Mutating a nanobody against an Hpt domain protein

The target is an Hpt domain-containing protein from Promicromonosporaceae, possibly a single domain of it. The site is a helical surface with both charged and nonpolar side chains.

Target sequence: MTPRMTPGLTPGMAVAWQSLVDDLDGDRAAVAGFAGSWAGLLPHRTGMLIEALGHADADAARDVLLTLTCTADMLGVDRLADAASRGLDALEDEGVDGARKHVEHIADEARTAAIHVAGALAQESWSNR

Starting nanobody: QVQLVESGGGLVQAGGSLKVSCAASGRTFDRATLAWFRQAPGKEREFVSGISFSGRTNYADSVKGRFTISRDNTKNTVSLQMDSLKPEDTAVYYCAAARRYRGLATDPEDYDYWGQGTQVTVSS

The predicted pose of the binder on its target:
Amino acid sequence: MTPRMTPGLTPGMAVAWQSLVDDLDGDRAAVAGFAGSWAGLLPHRTGMLIEALGHADADAARDVLLTLTCTADMLGVDRLADAASRGLDALEDEGVDGARKHVEHIADEARTAAIHVAGALAQESWSNR
Amino acid sequence: QVQLVESGGGLVQAGGSLKVSCAASGRTFDRATLAWFRQAPGKEREFVSGISFSGRTNYADSVKGRFTISRDNTKNTVSLQMDSLKPEDTAVYYCAAARRYRGLATDPEDYDYWGQGTQVTVSS
């Protein structure tokens, strides 16, 4: 049975977040702030993708998909990065119609990513102390 | 298609440094996961270091703090700076690339393209 508590930091996130902390000379608060702001924007970015593909705006869709891929990879949110990257590949190979096939999966992974980030930020190790 | 060509190997005394590089031709590698693997005589190929789409890096425990991976997407190259070399680092070093996103994968089976390898020999 899955625990009732929201899952916390995944192994990929743990490695990626620590690497960011090291790059920022130990500033854990900055990394936590970035991760929280990033997760808070995921519904908006998913909405932007849906709207761009609905209007057949390939350039806007590419920008959103590239942003999702790169920022998820930075934070070690590998499932979302993979989903967005596959959407970007489909956009390049098959155009807007190809990318549309990936939207539901990307949205699902974005919701999962937000849950994991929220859980991680609730843990003592990432609170300001 | 993608071709990977390693360079920069050689013979060096323990404690020395070498840089190996890998040039790719074909599609751009700015979105690829790239890695270095190595294989010593009589041993299985092992992960050395990888670099993801966004530039995140990881290292095998045996090389952490001594080796540095980097990529230059403008030149389609990936490099491995190897400092404080030990005789145990003697191996053929292989560049590898994954066509699909793999994060920081360490399994050779996640990589689609492989170079022919470059020999690094560290004398005691």

Every structure and binding outcome here comes from computation, and none has been measured. Numbering runs sequentially along each chain rather than by an antibody scheme. Residues belong to the nanobody unless marked as the target's.

1. Q: In CDR2, F53 rests on target T69 and C70, and S54 hydrogen-bonds to target D73. Briefly, what does F53E/S54I do to binding? A: It greatly impairs predicted binding, leaving no reliable pose. Adding an acid near target D73 and removing a hydroxyl could both contribute.

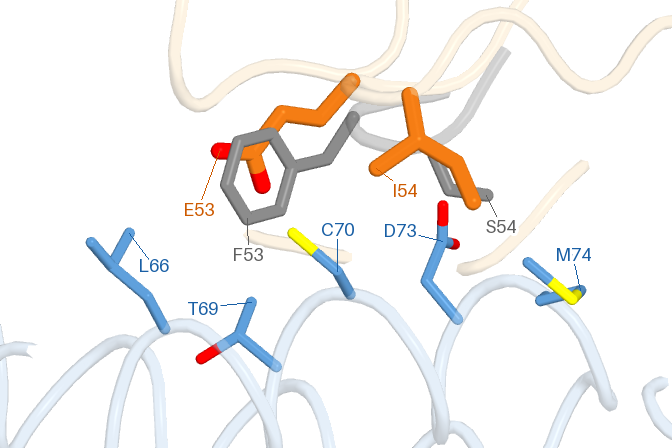
F53E/S54I near target T69, C70 and D73, with old side chains gray, new ones orange and target residues blue. Only one of the repeated predictions is pictured each time, with dashes for its possible hydrogen bonds; the text follows the consensus of the predictions, so the two can differ.

2. Q: Alongside F53 and S54, R56 and CDR3's Y101 contact target D73, and both also reach target D78. Which way does F53Y/S54H/R56L/Y101H shift affinity? A: Sharply downward, in the prediction. No convincing complex forms, perhaps because so many partners of these acids change together.

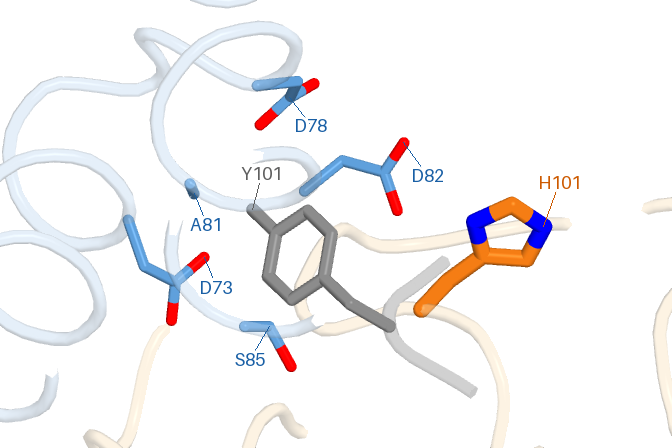
Y101H overlaid on the earlier pose, near target D73, D78 and D82.

3. Q: Does F53I alone, removing the ring from target T69 and C70, cost any binding? A: No, it gains predicted binding and becomes the best design so far. I53 sits against target T69 and D73, while CDR1's R31 picks up target L66. A smaller aliphatic group may fit this patch better.

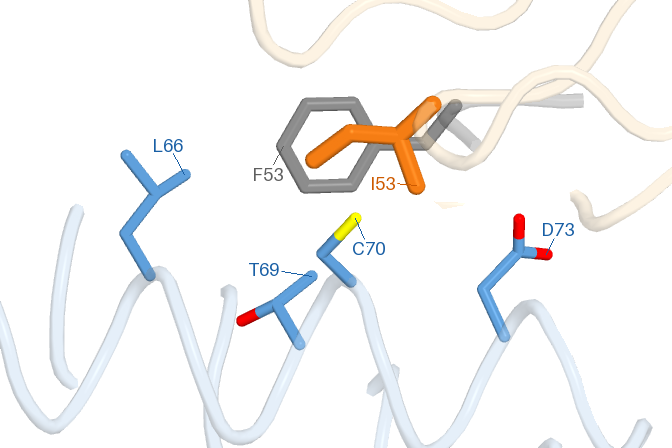
F53I beside target L66, T69, C70 and D73.

4. Q: S54 touches target C70, D73 and M74, and Y101 lies across target D73, D78, A81 and D82. G103 grazes target D73, and R99 has no lasting partner. What does S54G/R99T/Y101N/G103K do? A: It improves modelled binding, and all four mutations carry forward. G54 keeps only a backbone hydrogen bond to target D73, and the other new residues make no stable contact. In CDR1, R27 and D30 gain bonds to target R62, and R31 to the backbone of target S85. Trimming side chains may let the loops settle differently, but no single mutation can be credited.

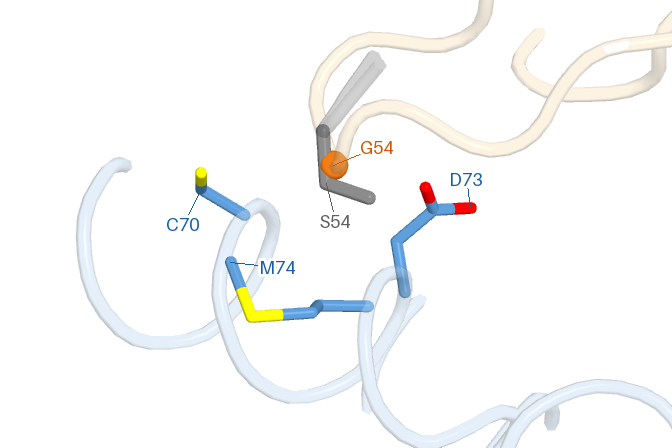
S54G beside target C70, D73 and M74.

5. Q: R100 in CDR3 now forms salt bridges with target D89, E92 and D93. Which way does R100P move affinity? A: Predicted affinity drops steeply, with no dependable pose. Proline cannot pair with these acids and may also distort the loop.

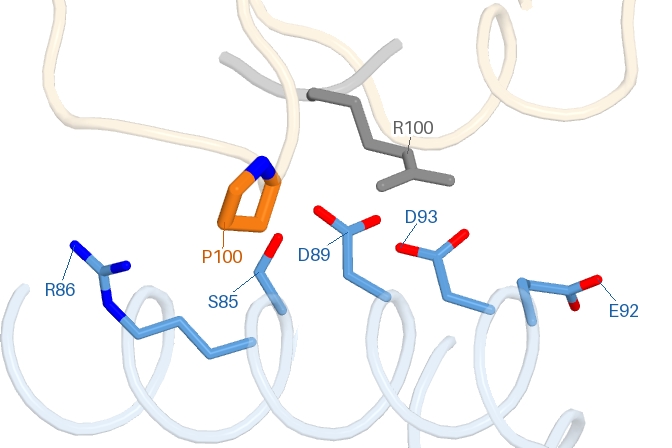
R100P near target D89, E92 and D93.

6. Q: R27 pairs with target D59 and makes a backbone hydrogen bond to target R62, despite their like charges. Does R27D cost anything? A: Yes, computed binding weakens. D27 makes no lasting contact, D30 loses target R62 and R31 loses target S85, although N101 gains a bond there. Repulsion from target D59 may displace CDR1.

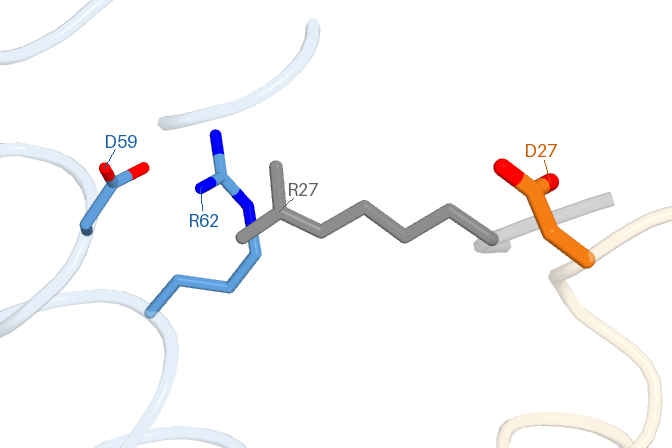
R27D near target D59 and R62.

7. Q: R102 in CDR3 bridges target D73 and D82 and hydrogen-bonds to the backbone of target D78. How does R102K affect binding? A: It impairs predicted binding. K102 keeps the charge but holds no steady contact, suggesting that arginine's reach and broad guanidinium group matter here.

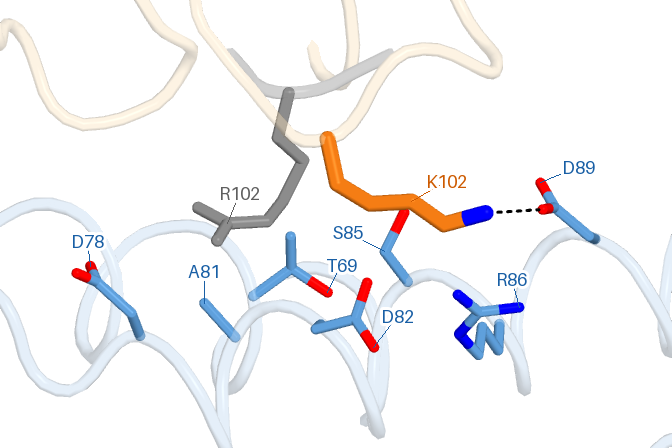
R102K near target D78, A81, D82 and S85.

8. Q: I53 touches target T69, C70 and D73, and R56 pairs with target D73 and D78. Where does I53L/R56K take affinity? A: Upward, in the model, making this the best design so far. L53 lies on target T69 and C70, and K56 retains the salt bridges. The contacts change too little to explain the gain or assign it to either mutation.

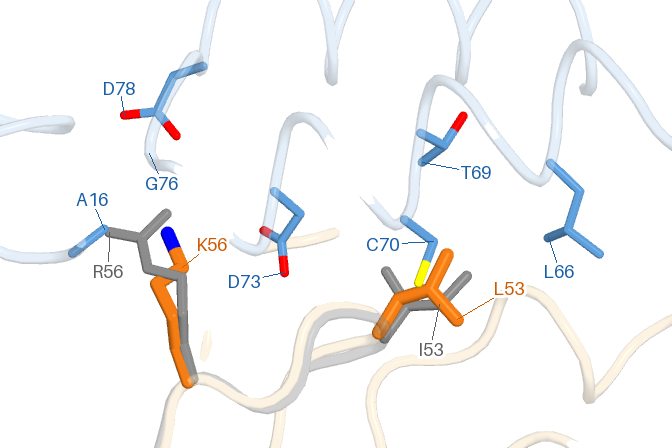
I53L/R56K near target T69, C70, D73 and D78.

9. Q: R27 pairs with target D59, and G54's backbone bonds to target D73. Is there a price for R27P/G54R? A: Yes, a large predicted loss, with no trustworthy pose. Proline gives up a salt bridge, and arginine may crowd the target helix.

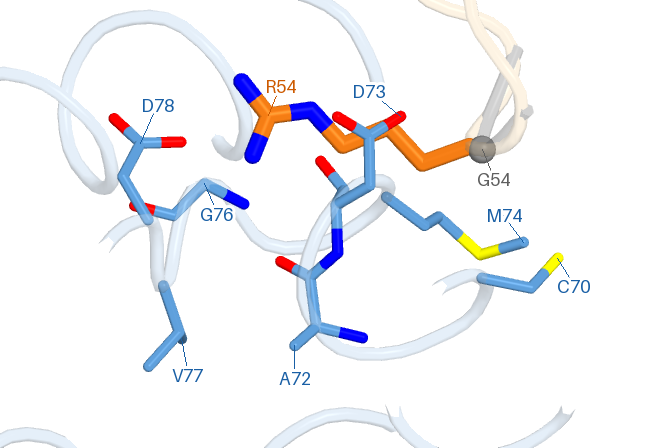
G54R overlaid on the earlier pose, near target C70, D73 and M74.

10. Q: R31 and R100 share target D89 and E92, G54 meets target D73, and R102 bridges target D73, D78 and D82. What does R31Y/G54W/R100H/R102H do? A: It severely impairs modelled binding, and the docking becomes uncertain. Lost positive charge and added bulk at 54 are both plausible causes.

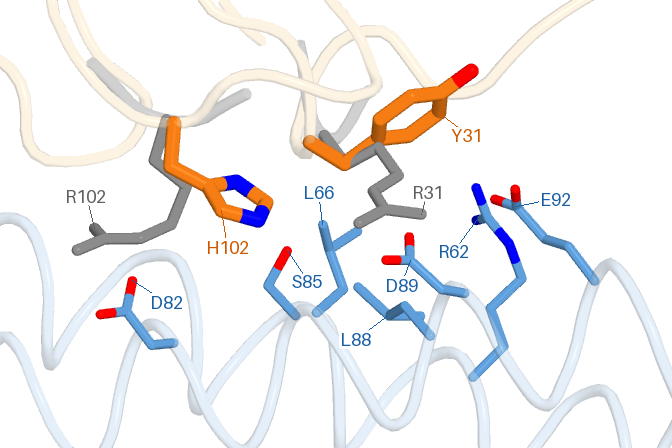
R31Y/R102H overlaid on the earlier pose, near target D82, D89 and E92.

11. Q: L53 nestles against target T69 and C70. Which way does L53W shift affinity? A: Far downward, by prediction. No reliable pose remains, probably because the indole is too large for this spot.

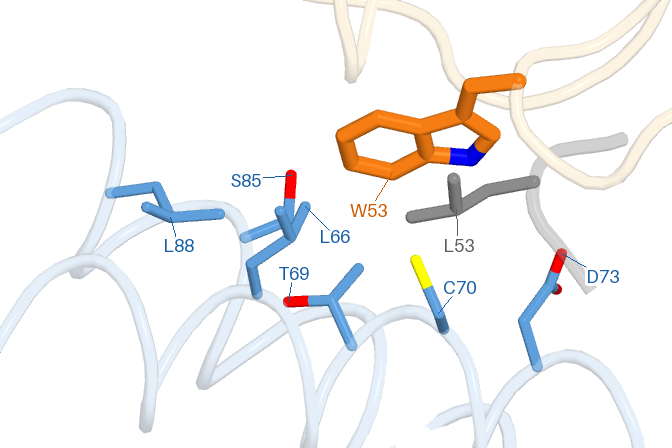
L53W near target L66, T69, C70 and D73.

12. Q: G54 bonds to target D73, and R100 to target D89, E92 and D93. Does G54S/R100T cost binding? A: Yes, the computed loss is heavy, with no convincing complex. Threonine cannot replace the salt bridges, though serine may share the blame.

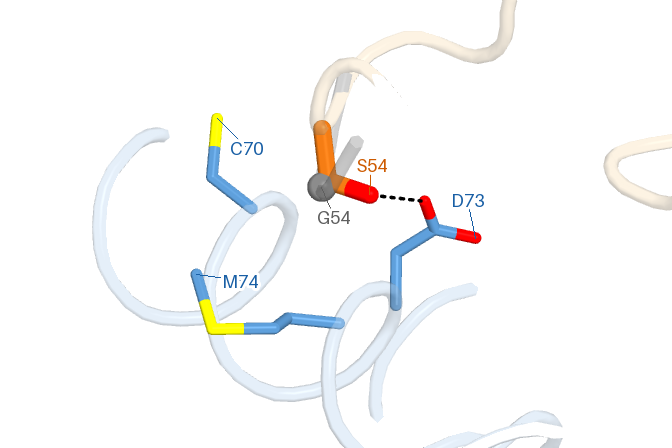
G54S beside target C70, D73 and M74.

13. Q: L53F restores the starting residue where leucine touches target T69 and C70. Its effect on binding? A: Predicted binding is much poorer, and no clear pose emerges. The starting design accommodates phenylalanine, so the current loop arrangement may leave less room for a ring.

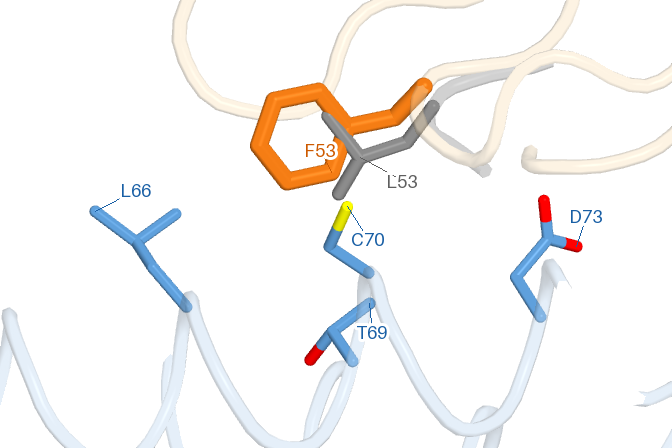
L53F beside target L66, T69, C70 and D73.

14. Q: S52 and G54 hydrogen-bond to target D73, L53 covers target T69 and C70, and R100 holds the acids around target E92. Where does S52E/L53Y/G54L/R100N send affinity? A: Expected affinity falls sharply, without a dependable pose. Charge repulsion, crowding in CDR2 and lost salt bridges could each contribute.

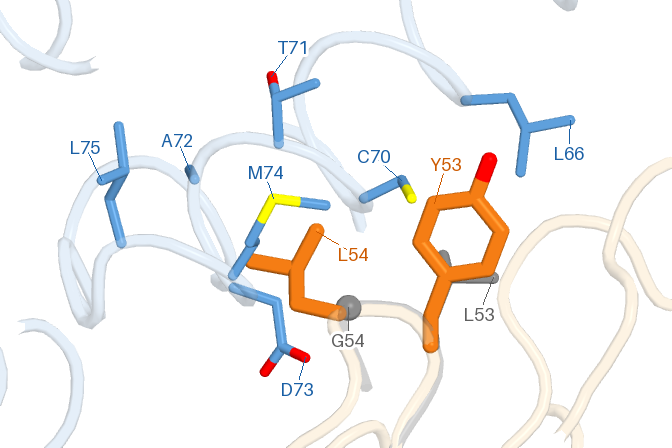
L53Y/G54L overlaid on the earlier pose, near target C70, D73 and M74.

15. Q: T28 in CDR1 only brushes target R62. Does T28V cost anything? A: Yes, a great deal of predicted binding. The nanobody shifts, V28 grazes target C70, R27 loses its bonds to target D59 and R62, and R31 loses the backbone of target S85. Threonine's own contact does not explain this, but its hydroxyl may help shape the loop.

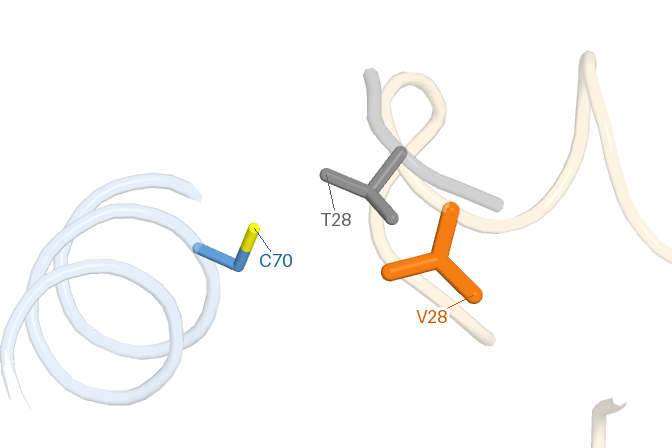
T28V near target C70, with the old nanobody overlaid on the new pose.

16. Q: G54 bonds to target D73, and K56 pairs with target D73 and D78. What does G54S/K56R do? A: It strongly impairs modelled binding, leaving the pose unresolved. Both residues occur together in earlier docked designs, so their effect seems to depend on context. Serine may no longer fit, but this variant does not isolate it.

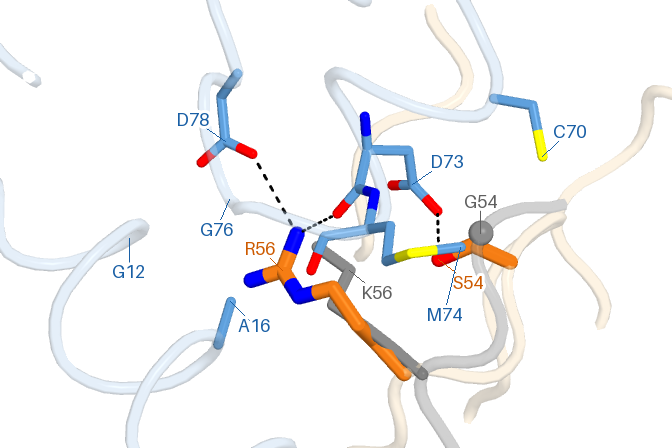
G54S/K56R near target C70, D73, M74 and D78.

17. Q: L53G removes the side chain lying on target T69 and C70. Which way does affinity go? A: Steeply downward in the prediction, with no reliable pose. The patch probably needs some nonpolar cover, and consecutive glycines may loosen CDR2.

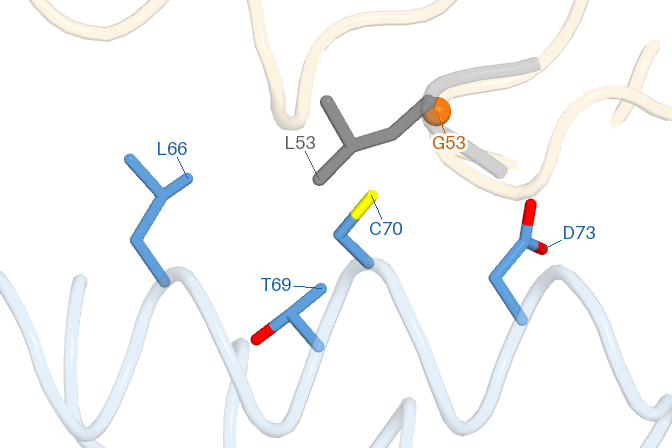
L53G overlaid on the earlier pose, near target T69 and C70.

18. Q: R27 pairs with target D59, D30 with target R62, and R100 with target D89, E92 and D93, while L53 touches target T69 and C70. Does R27K/D30Y/L53V/R100E cost binding? A: Yes, predicted binding is far weaker, and no credible complex forms. Glutamate facing an acidic cluster is a likely cause, though the other mutations may matter too.

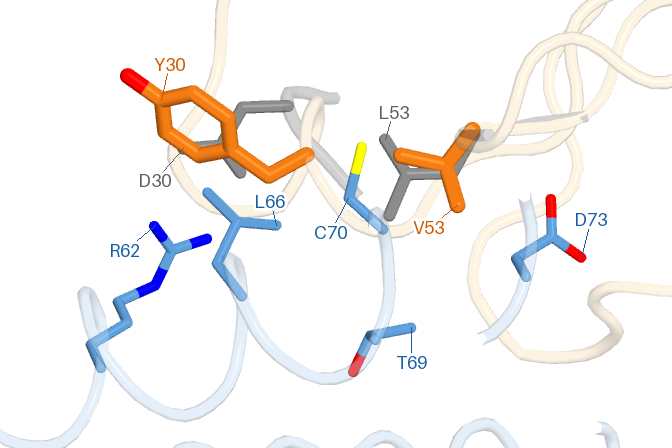
D30Y/L53V overlaid on the earlier pose, near target R62, L66, T69 and C70.

The best design overall is variant 8, which carries F53L/S54G/R56K/R99T/Y101N/G103K and is predicted to bind far better than the start.

Final nanobody: QVQLVESGGGLVQAGGSLKVSCAASGRTFDRATLAWFRQAPGKEREFVSGISLGGKTNYADSVKGRFTISRDNTKNTVSLQMDSLKPEDTAVYYCAAATRNRKLATDPEDYDYWGQGTQVTVSS

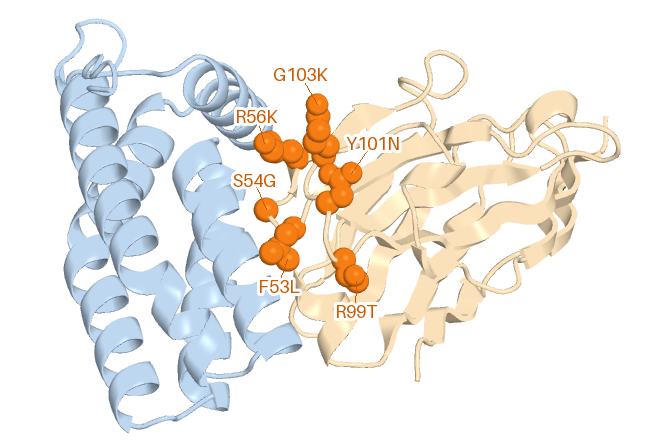
The final complex, with the target pale blue, the nanobody pale orange and the changed side chains as orange spheres.

The predictions favor a binder that meets this target's acids with long, positive side chains: R31 and R100 at target D89 and E92, K56 and R102 at target D73 and D78, and R27 at target D59. Charge alone seems insufficient at 102, where arginine outperforms lysine. D30 supplies the opposite charge for target R62.

In CDR2, they favor S52 and G54 hydrogen-bonding to target D73, with a medium aliphatic residue at 53, leucine or isoleucine, against target T69 and C70. They disfavor aromatic rings or glycine at 53, aspartate at 27, proline at 100 and valine in place of T28. Every variant replacing G54 or R100 also fares far worse in the predictions, although nearly all carry other mutations as well.